A binder for this site on 7-carboxy-7-deazaguanine synthase from Thermodesulfobacteriota faces a mixed surface, where acidic and basic side chains lie among aromatic and aliphatic ones. Covering the nonpolar parts also takes water away from nearby charges, which is costly unless they find new partners.

The target sequence is: MLNLHEMFASLQGEGPHTGRPAFFIRLAGCVAPLCPWCDTKGAWEDGTEVSVENLLDAVKDSGHRFVVITGGEPLRQWDAGLCELDTALAERGIAVQYETSGKVPVPEGIRGEVILSPKYLDGSWHVDRKSVARAGHLKFVASEETLPVIDAFVADHALEKERVWLMPLGMTRDDQIENMPVVWDHCVKMGYRMASRLHILAFDTKKGI

The starting design, a 66-residue minibinder with two helices, is: QSSRKRFLRFRMEDDFDDMFFVYLMKNADRIEEAGEEGAKAVRKELREEFEEQFEERLQQQEEALQ

The two are predicted to dock like this:
């Protein structure tokens, strides 16, 4: 049984496979260190128990061949049923992408593609070193202020540059566009990849800036 | 809810830690000025400031998609 927060179809707007149609599965629950949303708002703990078979049926009914599994922290449910779902989707030839913070170790034998978003909290990175090595790609929201800290992370883990994706900071369309040139130039200099946060460009409004 | 509003909210709710990282770095001088003894309190203030800004932005996104 998995604790499901939400699912629906959209495009992947971030990182590798930006622009690809996907069925999103958000699993409920976070792990420490918690963000305020997990601790104070309780939003990530709000879910419904569903069977792996019901999720497989939902994916089949969606008609999508690319599934993004995200959450709070989806890997906390690995032993509860996510390992079974991972195997079943792979056996059906369905591409899977996991979005994870790496606060929970990435399991050996995970078959879906792992996109790691390490969290910088209280002056340090909260991520498992083995998970950094095991992830296919890493993604960071970036601005001029954070680039040196991201570069230090990349150097500390001796990351292959093509695994590193920078997404320009922007809660609004205008902010993302403003930050794009600095991030663009840095990716060219360092050999990193750049992706937009496409959903912000597409759907943001100017009201209340 | 429209699919636009639902998806934008979906992604923005994931963004807190990433956006807060930027907020921390933009305010690094306040942390440094506070010294070792004051840094924890300043980071707590910055988190509370950012929480308010982030919640306000989520509400504005929801209203704009009406």
């Amino acid at each position: 049984m998995l604790n499901l927060h939400e699912m629906f179809a959209s495009l992947q707007g971030e990182g590798p496979h930006t622009g690809r149609p996907a069925f999103f599965i958000r699993l409920a629950g976070c792990v420490a260190p918690l963000c305020p949303w997990c601790d104070t708002k309780g939003a990530w703990e709000d879910g419904t128990e569903v069977s792996v078979e019901n999720l497989l049926d939902a994916v089949k009914d969606s008609g999508h061949r690319f599934v993004v599994i995200t959450g709070g922290e989806p890997l906390r449910q690995w032993d509860a049923g996510l390992c079974e779902l991972d195997t079943a989707l792979a056996e059906r030839g369905i591409a899977v992408q996991y979005e994870t913070s790496g606060k929970v170790p990435v399991p050996e034998g995970i078959r879906g593609e792992v996109i790691l978003s390490p969290k910088y909290l209280d002056g340090s990175w909260h991520v498992d070193r083995k998970s950094v090595a095991r992830a296919g790609h890493l993604k960071f929201v970036a601005s001029e202020e954070t680039l040196p800290v991201i570069d230090a992370f990349v150097a500390d883990h001796a990351l292959e540059k093509e695994r590193v994706w920078l997404m320009p900071l922007g809660m609004t369309r205008d902010d993302q566009i403003e930050n794009m040139p600095v991030v663009w130039d840095h990716c060219v200099k360092m050999g990193y990849r750049m992706a937009s946060r496409l959903h912000i460009l597409a759907f943001d409004t100017k009201k209340g800036i | 809810q429209s699919s636009r509003k639902r998806f934008l909210r979906f992604r923005m709710e994931d963004d807190f830690d990433d956006m807060f990282f930027v907020y921390l770095m933009k305010n690094a001088d306040r942390i440094e000025e506070a010294g070792e003894e004051g840094a924890k309190a300043v980071r707590k203030e910055l988190r509370e400031e950012f929480e308010e800004q982030f919640e306000e932005r989520l509400q504005q996104q929801e209203e704009a998609l009406q």

All structures and outcomes here come from computation, and none has been measured in an experiment. Each mutant is made from the current lead, the best design so far, and compared with it.

R4K/V22L/E51I is predicted to bind about as well as the starting design, which remains the current lead. On binder helix 1, Lys4 rests against target Phe203 just as arginine did, while Leu22 keeps target Leu169 and trades Thr146 for Glu145. On helix 2, residue 51 moves from target Pro36 to Thr40. These look like exchanges of comparable contacts.

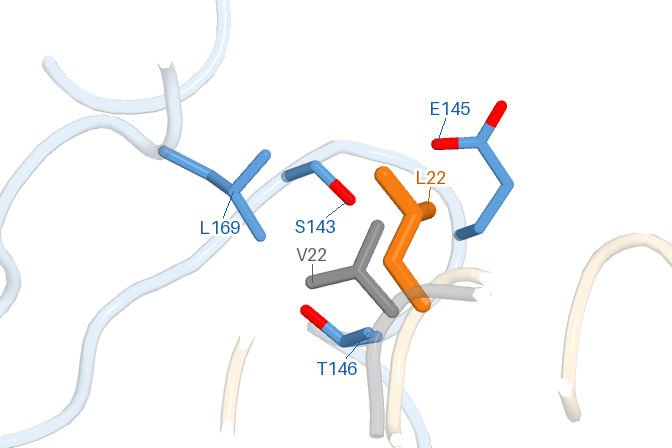
V22L beside target Glu145, Thr146 and Leu169, with the old side chain in gray, the new one in orange and target residues in blue. Here and below, any dashes link polar atoms that lie close in one sampled model; the text counts only contacts that most of the models share.

R4Q/R11V/D14S, all in helix 1, is predicted to bind worse. Binder Arg11 forms salt bridges with target Glu14 and Glu99, and binder Asp14 pairs with target Arg26. Valine retains only the contact with target His199, serine has no stable partner, and Gln4 hardly reaches target Phe203. Lost charge pairing is a plausible cause, though the mutations cannot be separated.

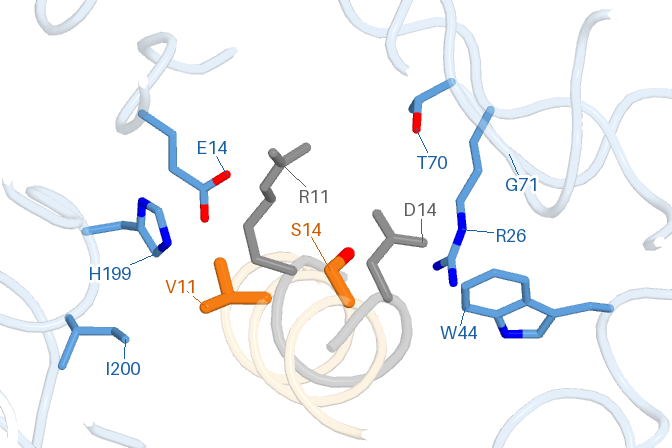
R11V and D14S near target Glu14, Arg26 and His199.

With R6H/E55S/A64V, the modelled interface deteriorates. Binder His6 offers target Glu6 a hydrogen bond in place of arginine's salt bridge. On helix 2, Ser55 gives up target Trp37 and Lys41, and residue 64 switches from target Thr205 to Lys207. The shorter side chains at 6 and 55 may simply contribute less.

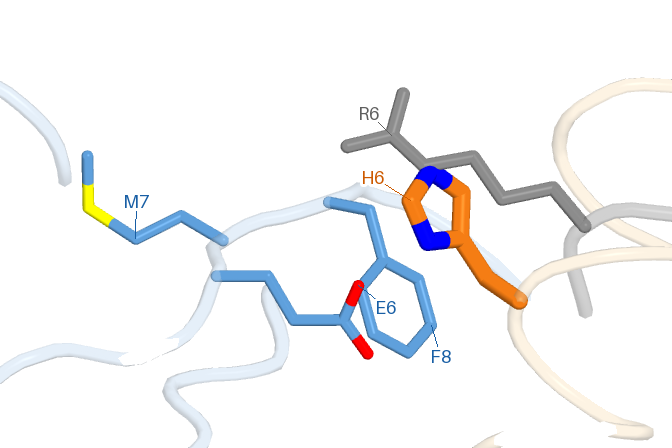
R6H alongside target Glu6, Met7 and Phe8.

M19Y/F21M/Q61I is predicted to bind better and becomes the current lead. Binder Tyr19 preserves methionine's packing against the target loop at Leu169 and Met171, and adds a hydrogen bond to the Gly170 backbone. Binder Met21 keeps target Tyr120 but leaves phenylalanine's other partners for Leu34 and Lys119, while Ile61 on helix 2 makes no lasting contact. Tyrosine's combination of a flat ring and a polar tip is an attractive explanation, but it is not tested alone.

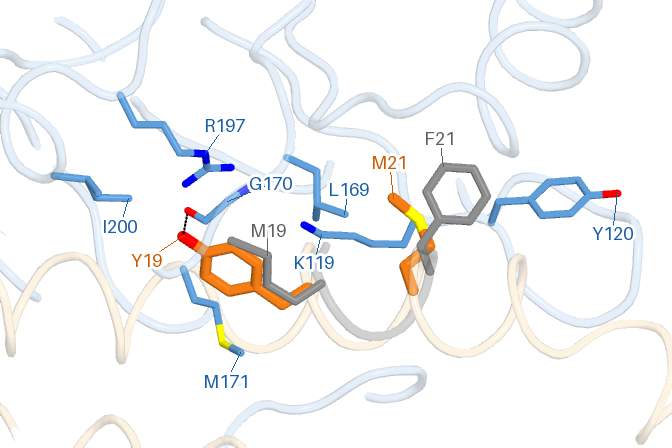
M19Y and F21M with target Lys119, Tyr120, Leu169, Gly170 and Met171.

E13V is predicted to destabilize the complex. Glu13 on binder helix 1 forms a salt bridge with target Arg26 and lies against Trp37. Valine touches target Trp37 and Trp44 but cannot pair with a charge, which suggests that the added nonpolar contact does not repay the lost bridge.

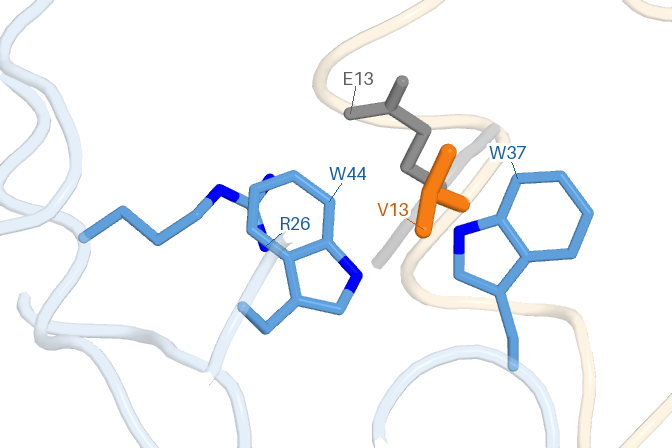
E13V among target Arg26, Trp37 and Trp44.

E55Y is predicted to stabilize the complex and is carried forward. The glutamate on binder helix 2 contacts target Trp37 and pairs with Lys41, whereas tyrosine lies on target Pro36. Aromatic rings often pack well on proline. However, the whole binder also shifts, bringing its Met21 against target Trp125 and Thr146, so the benefit may be partly indirect.

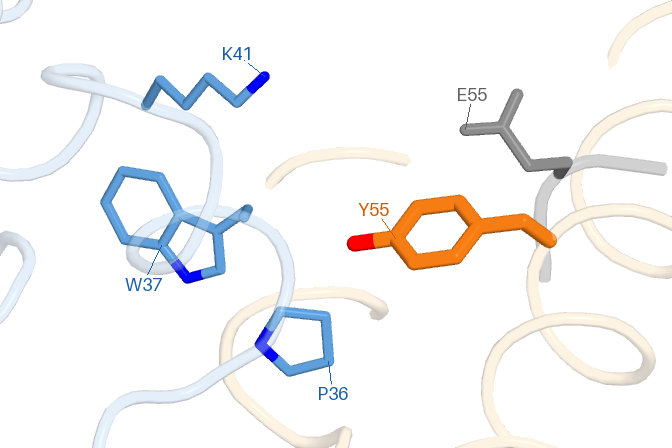
E55Y next to target Pro36, Trp37 and Lys41.

L8E/D18E/I61V is predicted to bind much worse. Binder Leu8 covers target His199, Ile200 and Phe203, a largely nonpolar patch that glutamate abandons for Lys207. Binder Glu18 keeps aspartate's charge yet loses the salt bridge to target Lys119. Ile61, which in the current lead reaches target Met171 and Thr172, keeps only Thr172 as valine. The binder moves, possibly because a carboxylate suits the leucine's patch poorly.

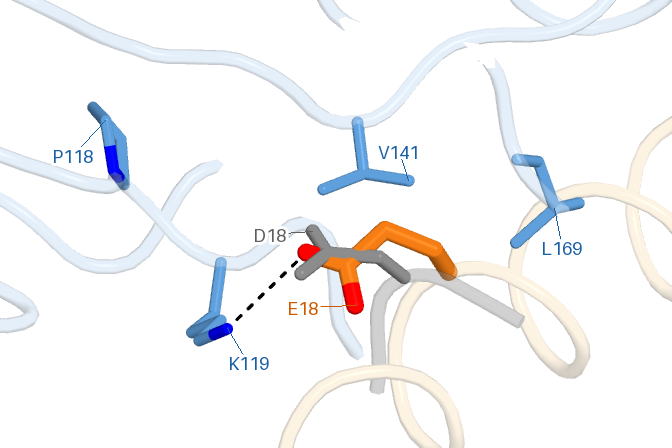
D18E near target Lys119, Val141 and Leu169.

The modelled interface deteriorates sharply with F10I/K26R/E63D. Phe10 on binder helix 1 sits on target strand residues Phe8, Phe24, Arg26 and Thr70, and isoleucine loses Phe24 and Thr70 while picking up Glu6. Binder Arg26 gains a salt bridge to target Glu145, and residue 63 has little contact either way. The missing ring is the visible loss, but these contacts do not establish what causes so large a drop.

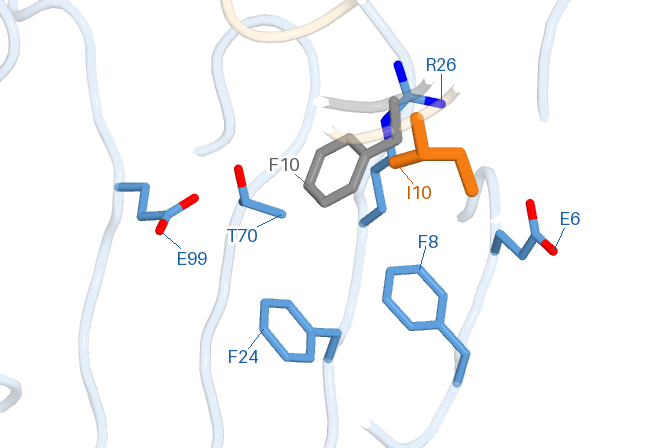
F10I with target Glu6, Phe8, Phe24, Arg26 and Thr70.

L8N/R11F/M12Q is predicted to destabilize the complex severely. Binder Asn8 and Gln12 put polar amides where nonpolar side chains covered target Ile200 and its neighbours. Binder Phe11 cannot pair with target Glu99 and ends up on Met171. The binder is displaced, probably because this stretch of helix 1 loses packing and charge pairing together.

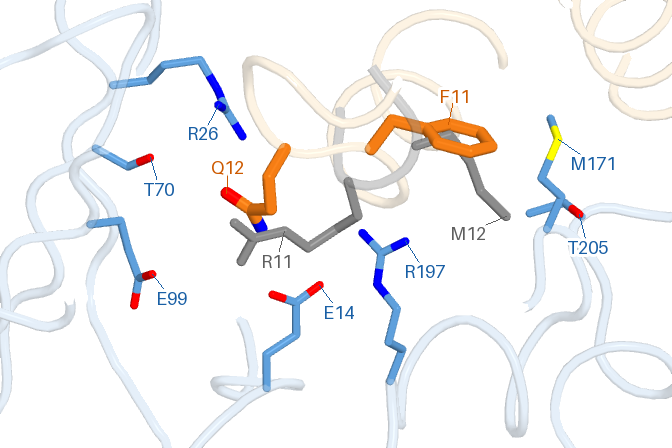
R11F and M12Q near target Glu14, Glu99, Met171 and Arg197.

Q60E leaves predicted binding essentially unchanged and is not kept. Neither glutamine nor glutamate at this helix 2 position holds a contact with the target, so the added charge presumably has little to act on.

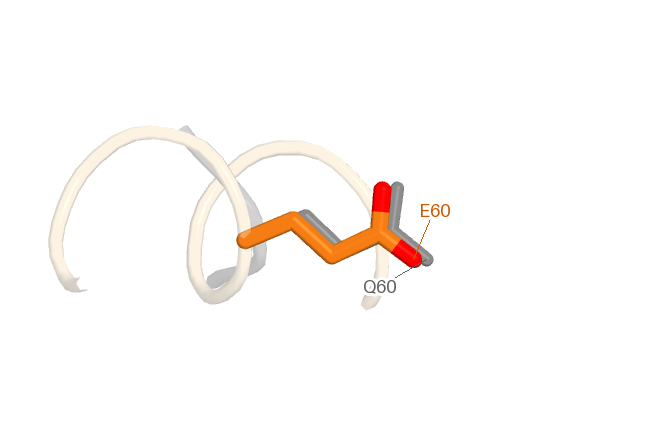
Q60E, with no target residue close enough to be drawn.

F7Y/Y55G/Q66N is predicted to bind far worse. Binder Tyr7 keeps phenylalanine's packing and adds hydrogen bonds to target Gln12 and the Gly13 backbone. Meanwhile, Gly55 loses target Pro36, and the binder's terminal Asn66 lets go of target Asp204 and Lys206. Glycine also tends to weaken helices. New hydrogen bonds do not guarantee a net gain, although the effect of Tyr7 itself remains unknown.

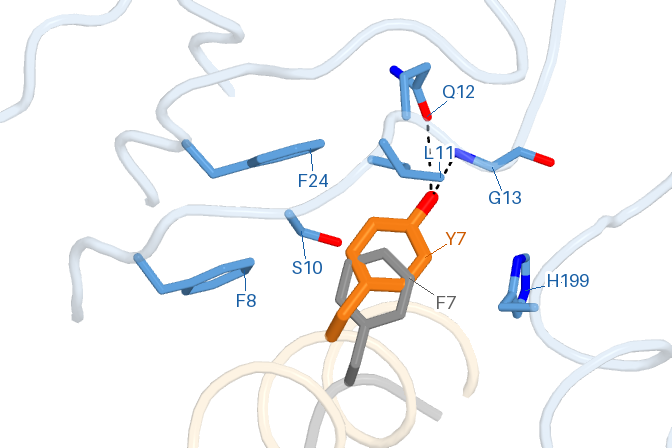
F7Y among target Phe8, Ser10, Gln12, Gly13, Phe24 and His199.

With R57H, the modelled interface deteriorates. Both side chains on helix 2 touch target Met171, but histidine hydrogen-bonds to target Thr205 instead of the Ile209 backbone. One turn along, binder Ile61 loses target Met171 and Thr172, so arginine's reach may help seat this end of the helix.

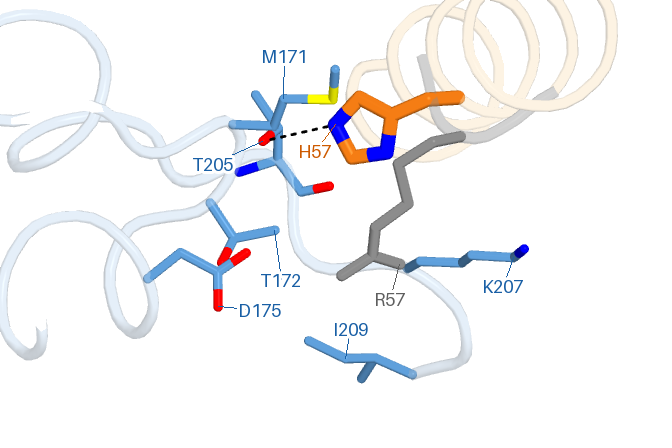
R57H beside target Met171, Thr172, Thr205 and Ile209.

The modelled interface improves with L24Q/M25L/R43Y, which becomes the current lead. Binder Leu24 has no steady partner, whereas Gln24 hydrogen-bonds to the target backbone at Tyr120 and Asp122. From helix 2, Tyr43 stays on target Asp122 and adds a hydrogen bond to the Gly123 backbone. Binder Leu25 exchanges target Tyr120 for Thr146 and Val149. Satisfying the loop's backbone groups while packing beside it plausibly explains the gain, with credit going to the set.

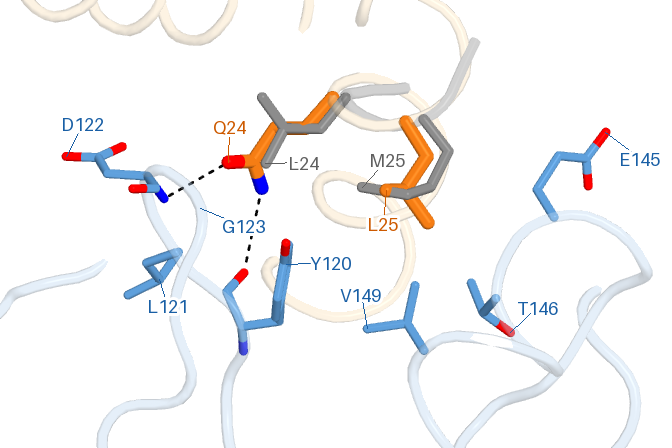
L24Q and M25L with target Tyr120, Asp122, Glu145, Thr146 and Val149.

F10D is predicted to bind about as well as the current lead, so Phe10 stays. Aspartate gives up the ring's packing and hydrogen-bonds to target His5, close to the like-charged Glu6. Binder Leu8 regains target His199 and Phe203, which may compensate, but the contacts do not really explain this tolerance. The result cautions against blaming the earlier F10I/K26R/E63D drop on ring loss alone.

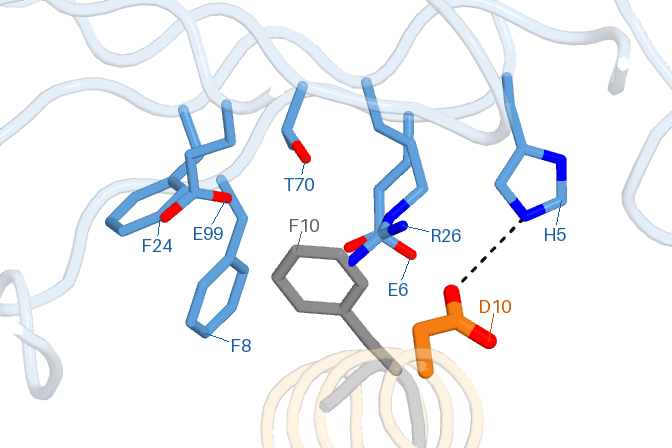
F10D near target His5, Glu6, Phe8, Phe24 and Arg26.

R11D/M21T/E51L is predicted to destabilize the complex. Reversing the charge at binder position 11 removes the salt bridges to target Glu14 and Glu99. Binder Thr21 hydrogen-bonds to the target's Tyr120 backbone but loses Trp125, Thr146 and Val149, while Leu51 remains on target Pro36. The binder shifts, and both charge repulsion and reduced packing could contribute.

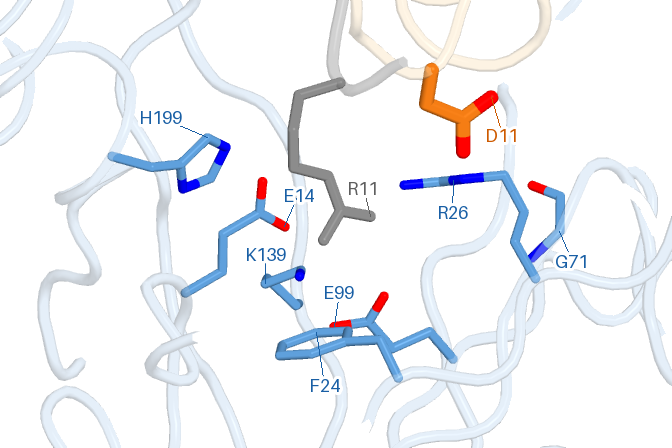
R11D with target Glu14, Arg26, Gly71 and Glu99.

F10L/Y43R/L58R is predicted to bind worse. Binder Leu10 keeps target Arg26 and Thr70 but loses Phe8 and Phe24. Arg43 trades the hydrogen bond to target Gly123 for a salt bridge with Asp122, and binder Arg58 gains target Trp37 and Thr40. Since position 10 tolerates aspartate in this same lead, the helix 2 mutations may bear some of the cost despite their new contacts.

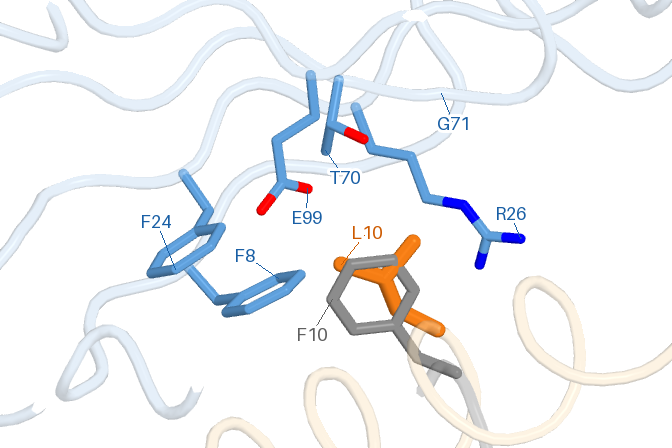
F10L beside target Phe8, Phe24, Arg26 and Thr70.

With R11F/F20L/M21S, the modelled interface deteriorates greatly. Binder Phe11 still touches target His199 but cannot pair with Glu14 or Glu99. Leu20 preserves the contact with target Leu121, while Ser21 replaces methionine's broad packing with a hydrogen bond to the target's Tyr120 backbone. The changes at 11 and 21 are the likelier causes.

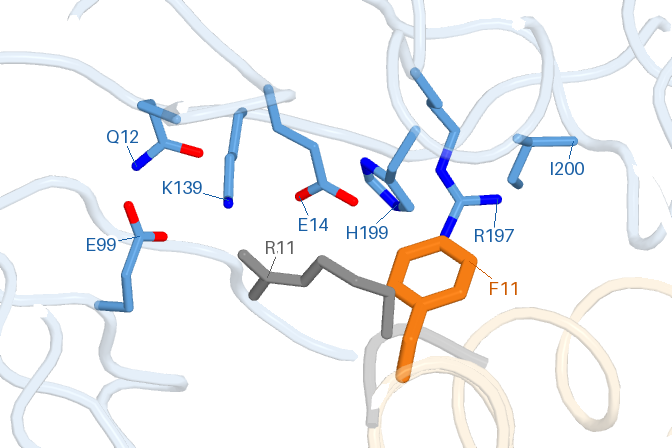
R11F among target Glu14, Glu99, Lys139 and His199.

The best design overall carries M19Y/F21M/L24Q/M25L/R43Y/E55Y/Q61I. It is predicted to bind far better than the starting design, and its interface is modelled with confidence.

Its sequence is: QSSRKRFLRFRMEDDFDDYFMVYQLKNADRIEEAGEEGAKAVYKELREEFEEQFYERLQQIEEALQ

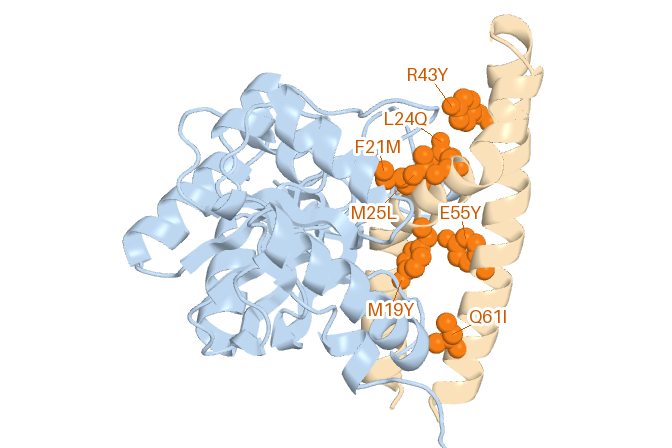
The final complex, with the target in pale blue, the binder in pale orange and side chains that differ from the start as orange spheres.

For this target, the predictions favor a helix 1 that combines nonpolar packing with well-placed charges. Binder Phe7, Leu8 and Met12 cover the surface around target Phe8, Phe24 and Ile200, while Arg11 reaches target Glu14 and Glu99 and Asp18 pairs with target Lys119. Every mutant that replaces Arg11 or makes Leu8 polar is predicted to bind worse, though always alongside other mutations. Single mutations favor binder Glu13 over valine, Arg57 over histidine and Tyr55 over glutamate, even though Tyr55 has no steady contact in the final model.

Around the target's loops, the predictions favor side chains that can hydrogen-bond to backbone, namely binder Tyr19, Gln24 and Tyr43, supported by nonpolar Met21, Leu25 and Ile61. That evidence comes from groups of mutations. Binder position 60 tolerates glutamate, and position 10 tolerates aspartate despite its well-packed ring. The changes to avoid, as far as the models show, are removing the positive charge at 11, putting polar residues at 8 or 12, and shrinking 21 or 55 to small residues that give up their packing.